# Swaps in a minibinder against a ketoreductase domain protein

The target was a ketoreductase (KR) domain-containing protein from Eurotiomycetidae.

Target sequence: MRFAVSGNAAFTGGAGMLALASARALLEHGLAGLALLDLPAALEKGDSAITTLRQDFPAAKIVTFPCDVTDAQGMNTIAQQVRDQLGSVNILCCFAGMVNCVAAEDLAIEQWRRVIDVNTTGSWIAAQAFGRYHPCHLFPER

Starting binder: MEEDYRWPVALISPLKGRSIDEVVELILEIISEAQEEDVSVLIVVLGDPDSSEARELLELFRSGFEVVFVEKS

All structures and binding outcomes here were computed, not measured.

## E56Y

E56, on the binder's second helix, had no consistent contact with the target. With E56Y, predicted association was on par with the baseline, the best design so far and here still the starting binder. The tyrosine rested against target T120, apparently to little benefit, and was not kept.

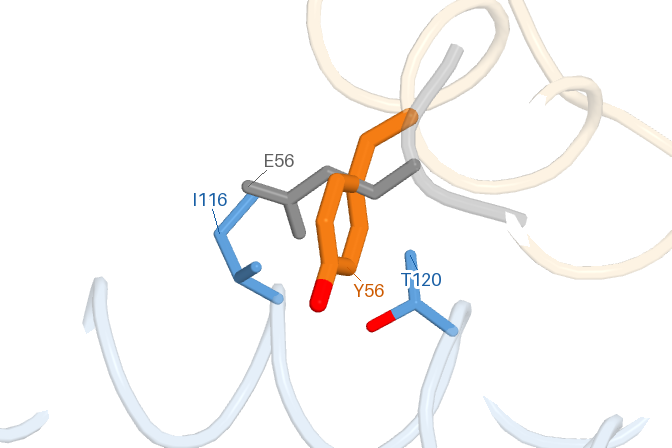
E56Y near target I116 and T120, with the old side chain gray, the new one orange and target residues blue. In every panel, a dashed line is a polar contact in that particular model; only those that persist from model to model count as bonds in the text.

## I31K and F61H

I31, on the binder's first helix, lay against target V5, L26 and I91, while F61, on the second, met target S123, W124 and A127. This candidate's modelled grip loosened drastically, and it was dropped. No reliable pose emerged. Charged or polar groups probably suited these largely hydrophobic patches poorly, though neither swap was tested alone.

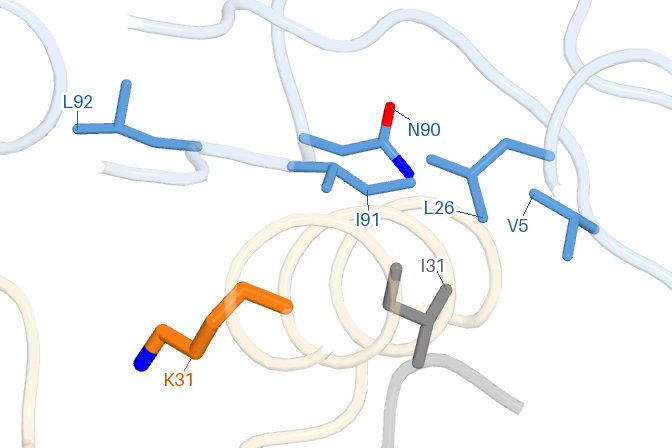
I31K laid onto the earlier design's pose, with target V5, L26, N90, I91 and L92.

## S40G

S40, on the binder's second strand, touched target N90. In the presence of S40G, predicted binding appeared about the same, so serine stayed. Glycine only grazed target N90 and F139, suggesting that the serine side chain contributed little.

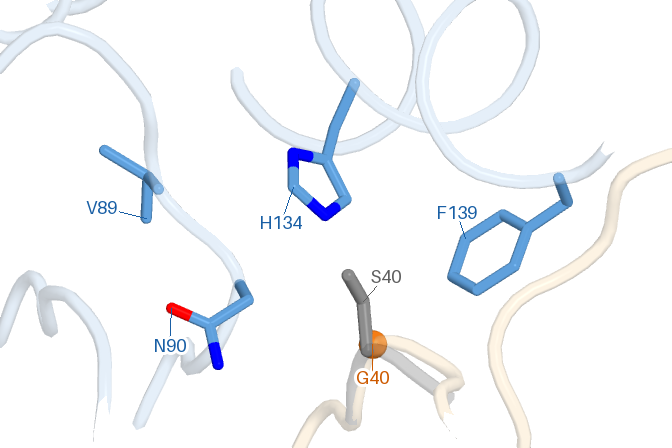
S40G with target V89, N90, H134 and F139.

## E29M

E29, on the binder's first helix, leaned on target F3. Carrying E29M, the binder was expected to attach about as firmly, and the baseline stood. Methionine met the same ring, which the glutamate's carbon chain may already have covered adequately.

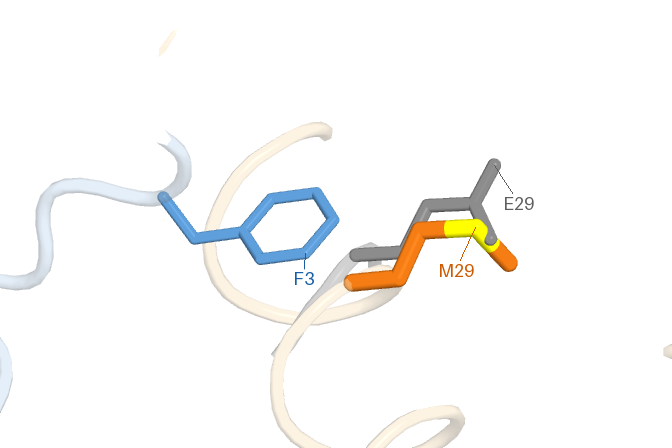
E29M beside target F3.

## P8V and L60Q

P8, on the binder's first strand, made no lasting target contact, while L60, on the second helix, touched target W124. Together the swaps produced tighter predicted binding, and this candidate became the baseline.

V8 still had no regular partner, and Q60 stayed on target W124. The pose shifted, however: binder G47 gained a backbone hydrogen bond to target N119, and binder L57 reached target W124. This reseating may explain the gain, which could not be assigned to either swap.

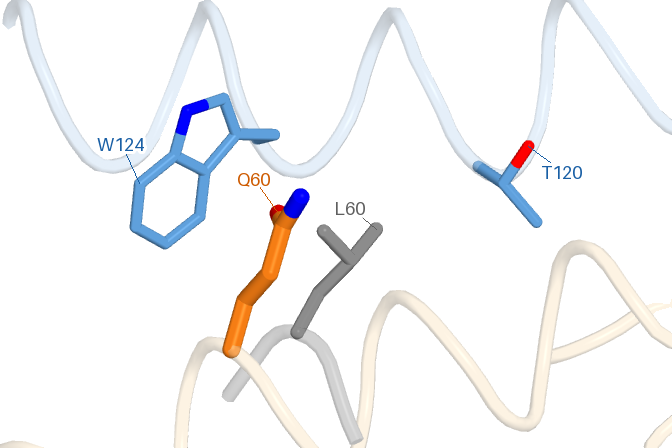
L60Q with target T120 and W124.

## I43V and Q60V

I43, on the binder's second strand, paired its backbone with target L92 and C94 and packed against target C93. Binder Q60 touched target W124. The computed consequence for complex formation was a loss, and neither swap was retained.

Both valines kept those partners, and binder S32 gained a hydrogen bond to the target's A4 backbone. However, binder G47 lost its bond to target N119, and binder L57 left target W124. Those losses may have contributed, but this pair alone could not show which swap was responsible.

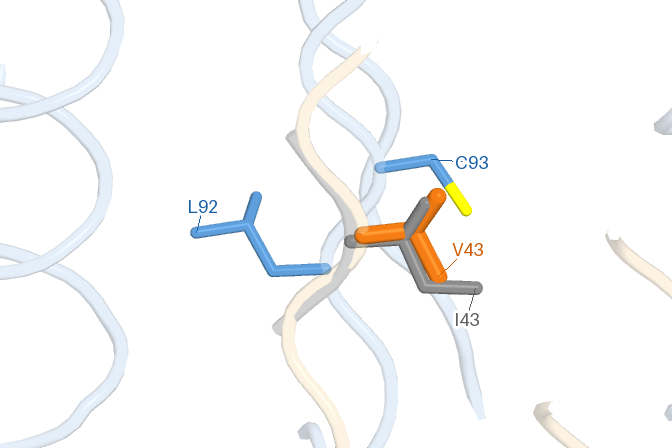
I43V from the paired swap, with target L92 and C93.

## I43V

This candidate changed only binder I43, which sat against target C93 between its backbone bonds to L92 and C94. Predicted association was disfavored relative to the baseline, so isoleucine stayed. Valine preserved those contacts, but neighboring binder L42 lost target A127. Removing one carbon was enough to hurt, perhaps because the smaller side chain filled the space less snugly.

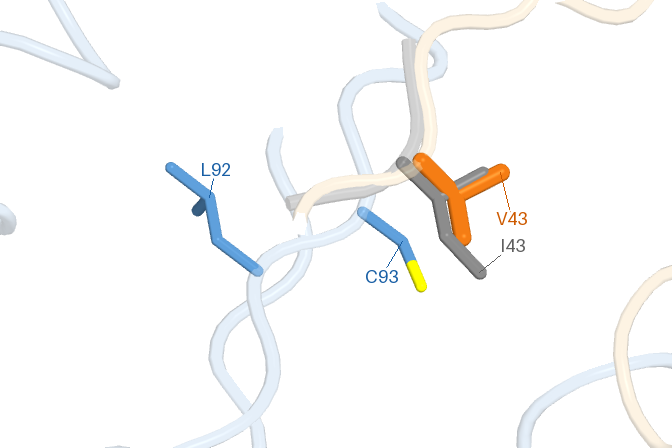
I43V alone, with target L92 and C93.

## P14I and L15I

In a binder loop, P14 touched target M98 and L15 had no stable target partner. The candidate's modelled grip loosened, and it was set aside. I14 still met target M98 and I15 gained nothing, but binder V45 and G47 lost backbone hydrogen bonds to target N119. The harm may therefore have been indirect, through a change in how the binder sat.

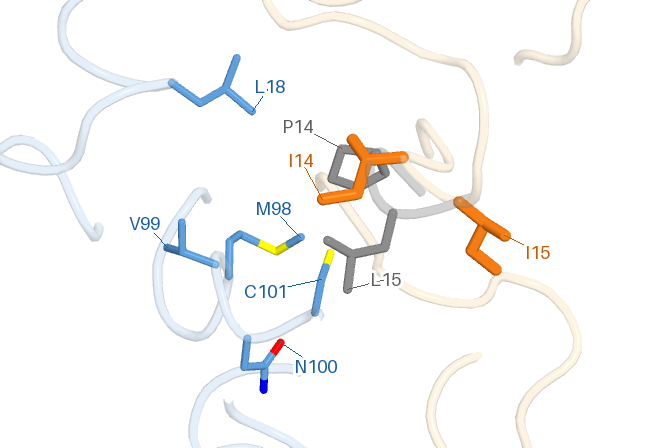
P14I and L15I with target L18, M98, V99, N100 and C101.

## L28F

L28, on the binder's first helix, nestled among target F3, A25, L26 and H29. With L28F, predicted binding appeared diminished, and leucine was retained.

Phenylalanine kept target F3 and H29 and reached V5, but gave up A25 and L26. Binder Q35 replaced I31 against target V5, and binder E29 lost target F3. The rigid ring probably fitted this hollow less well than leucine did.

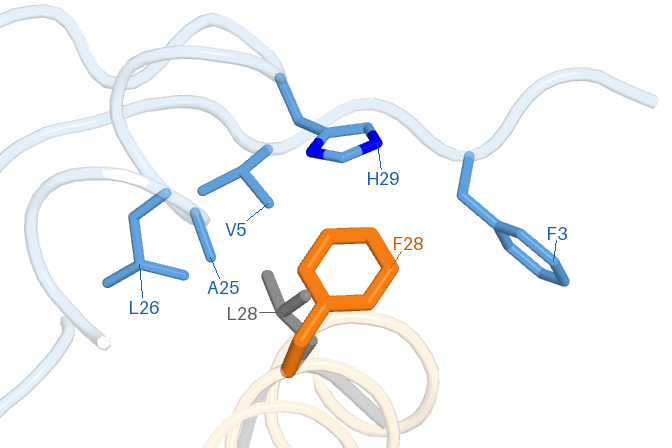
L28F among target F3, V5, A25, L26 and H29.

## I27T and A54G

I27, on the binder's first helix, pressed against target F95, and A54, on the second, brushed target T120. Carrying both swaps, the binder was expected to attach less firmly, so the baseline held.

T27 only skimmed target S22 and F95, and G54 had no consistent contact. New contacts appeared elsewhere, including binder W7 on target F130, but binder S40 and V41 lost their hold on target N90 and I91. Reduced hydrophobic packing or a helix destabilized by glycine could each have contributed.

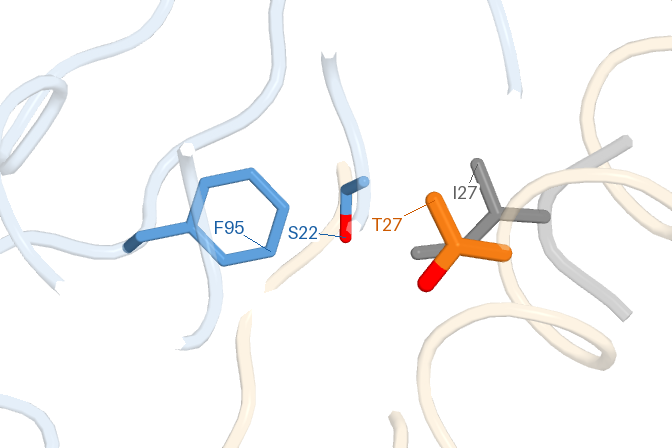
I27T with target S22 and F95.

## L42V and G47A

L42, on the binder's second strand, touched target L92 and A127. G47, in the following loop, made a backbone hydrogen bond to target N119. The swaps yielded tighter computed binding and were carried forward.

V42 kept both partners, while A47 preserved the bond and also packed against target N119. Binder V44 and F65 picked up target C94 and A127, respectively, though binder W7 left target L92. The added methyl group and valine's preference for strands were both plausible causes, and neither was isolated.

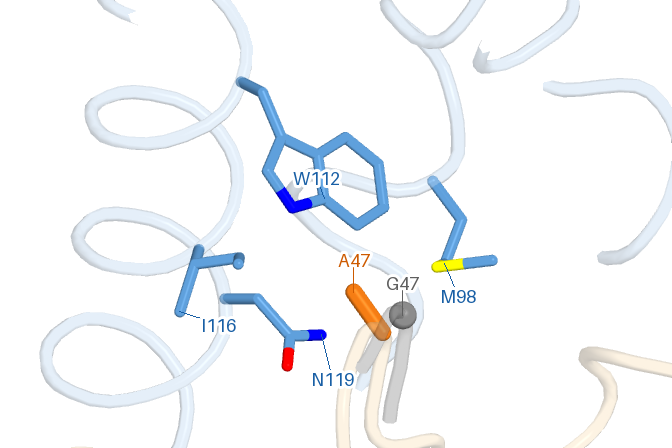
G47A with target M98, W112, I116 and N119.

## E53L and L57F

On the binder's second helix, E53 met target I116 and T120, and L57 met target T120 and W124. The swaps made no clear difference to predicted complex formation and were not adopted. L53 kept only target I116, F57 added target S123, and binder P14 settled against target M98. Gains and losses may have cancelled.

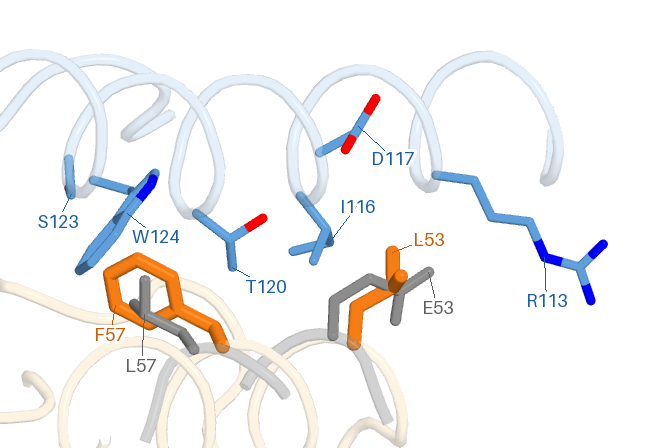
L57F and E53L with target I116, T120, S123 and W124.

## I43P and E53M

Binder I43 bonded to the backbone of target L92 and C94 and touched C93, while binder E53 lay on target I116 and T120. Predicted association was strongly disfavored relative to the baseline, and the candidate was discarded.

P43 kept target C93 and C94 but lost the bond to L92, and binder S40 and V41 came away from target N90 and I91. M53 touched target I116 and D117. Proline has no backbone NH to donate, so broken strand pairing was the likely cause, although E53M was not tested separately.

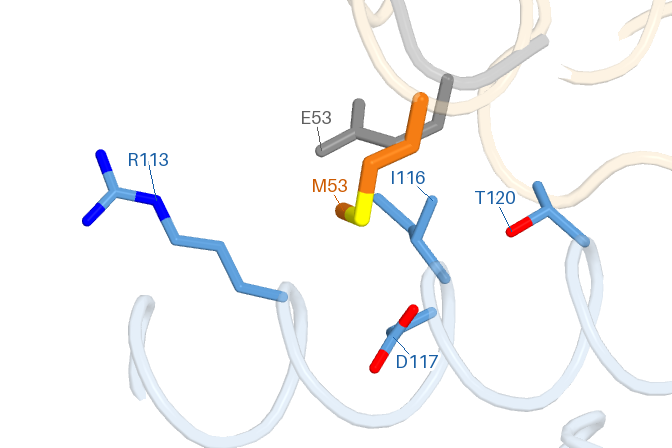
E53M with target R113, I116, D117 and T120.

## P14R and F61Y

In the baseline, binder P14 only grazed target M98, and binder F61 rested on target W124 and A127. The modelled grip slackened, and both swaps were left behind.

R14 found no steady partner. Y61 kept its packing and added hydrogen bonds to the backbone of target S123 and W124. Meanwhile, binder V45 lost target L18 and its bond to C94, and binder A47 stopped packing on target N119. Accommodating the hydroxyl may have displaced the binder, but the arginine could also have mattered.

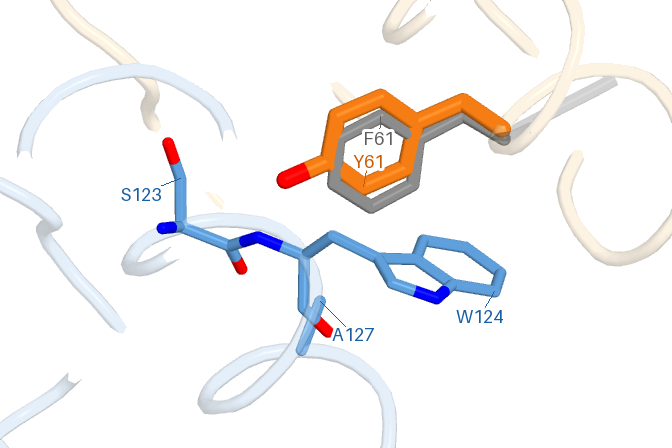
F61Y with target S123, W124 and A127.

## P14G

This swap removed the binder's loop proline, which lightly touched target M98. Predicted binding appeared essentially unaffected, and proline stayed. Glycine made no lasting contact, binder I20 gained target L18, and binder V45 lost its bond to target C94. Proline itself thus seemed dispensable, so the earlier losses involving P14 probably came from the incoming residues or the accompanying swaps.

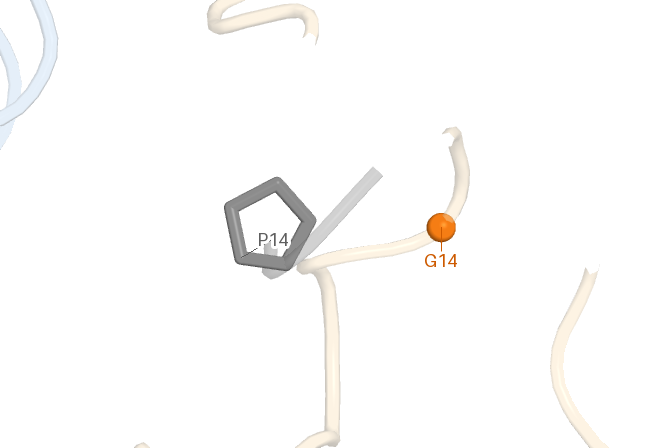
P14G with the old binder laid onto the new pose and no target residue near enough to draw.

## V24I

V24, on the binder's first helix, sat against target A21 and S22. Carrying V24I, the binder was expected to attach more firmly, and the swap was kept. Isoleucine had the same partners, while binder E25 gained target F3 and binder V45 lost target L18. The extra carbon probably filled spare room beside two small target side chains.

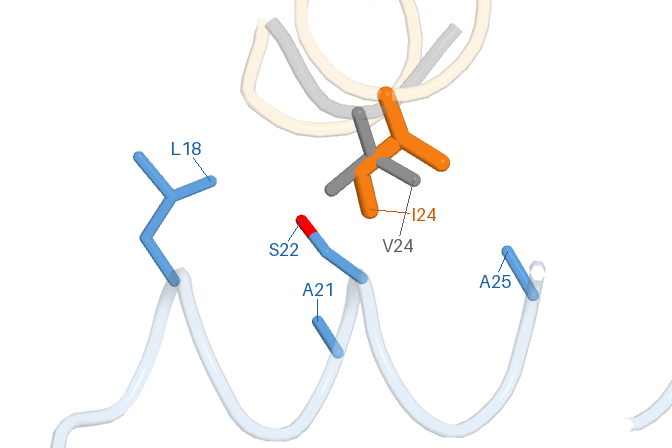
V24I with target L18, A21, S22 and A25.

## P8V, V24I, L42V, G47A and L60Q together

The best design carried these five swaps. Its predicted binding was far better than the starting binder's, and its interface was modelled with confidence.

Final binder: MEEDYRWVVALISPLKGRSIDEVIELILEIISEAQEEDVSVVIVVLADPDSSEARELLEQFRSGFEVVFVEKS

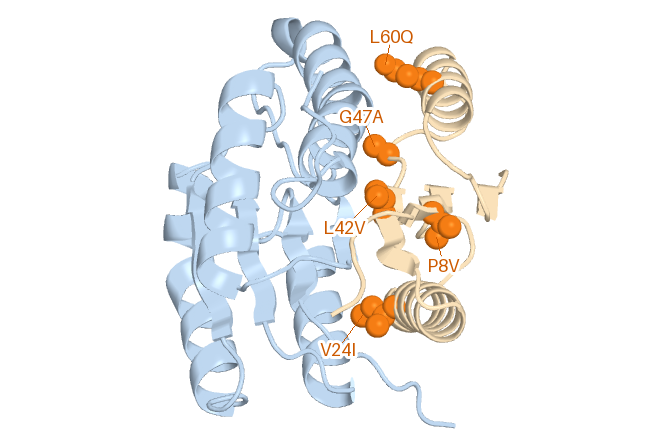
The whole final complex, with the target pale blue, the binder pale orange and side chains that differ from the start as orange spheres.

## What the predictions favored

The predictions favored a binder strand paired edge to edge with target N90 to C94, through binder V41, I43 and V45. Beta-branched hydrophobic residues filled positions 41 to 45, and isoleucine beat valine at 43. Just beyond, alanine at 47, which arrived with valine at 42, both bonded to and packed against target N119.

On the binder's first helix, the favored side chains were aliphatic and closely sized: isoleucine at 24 against target A21 and S22, and leucine at 28 among target F3, A25, L26 and H29. Binder isoleucines 27 and 31 covered target F95 and I91, respectively. On the other side, binder L57, Q60, F61 and F65 gathered around target W124. The single swaps tried at binder positions 14, 29, 40 and 56 mattered little.

The clearest things to avoid were a bulky ring at 28 and a smaller side chain at 43. Paired swaps also argued, less directly, against proline in the pairing strand and against polar or charged groups at 27, 31 and 61.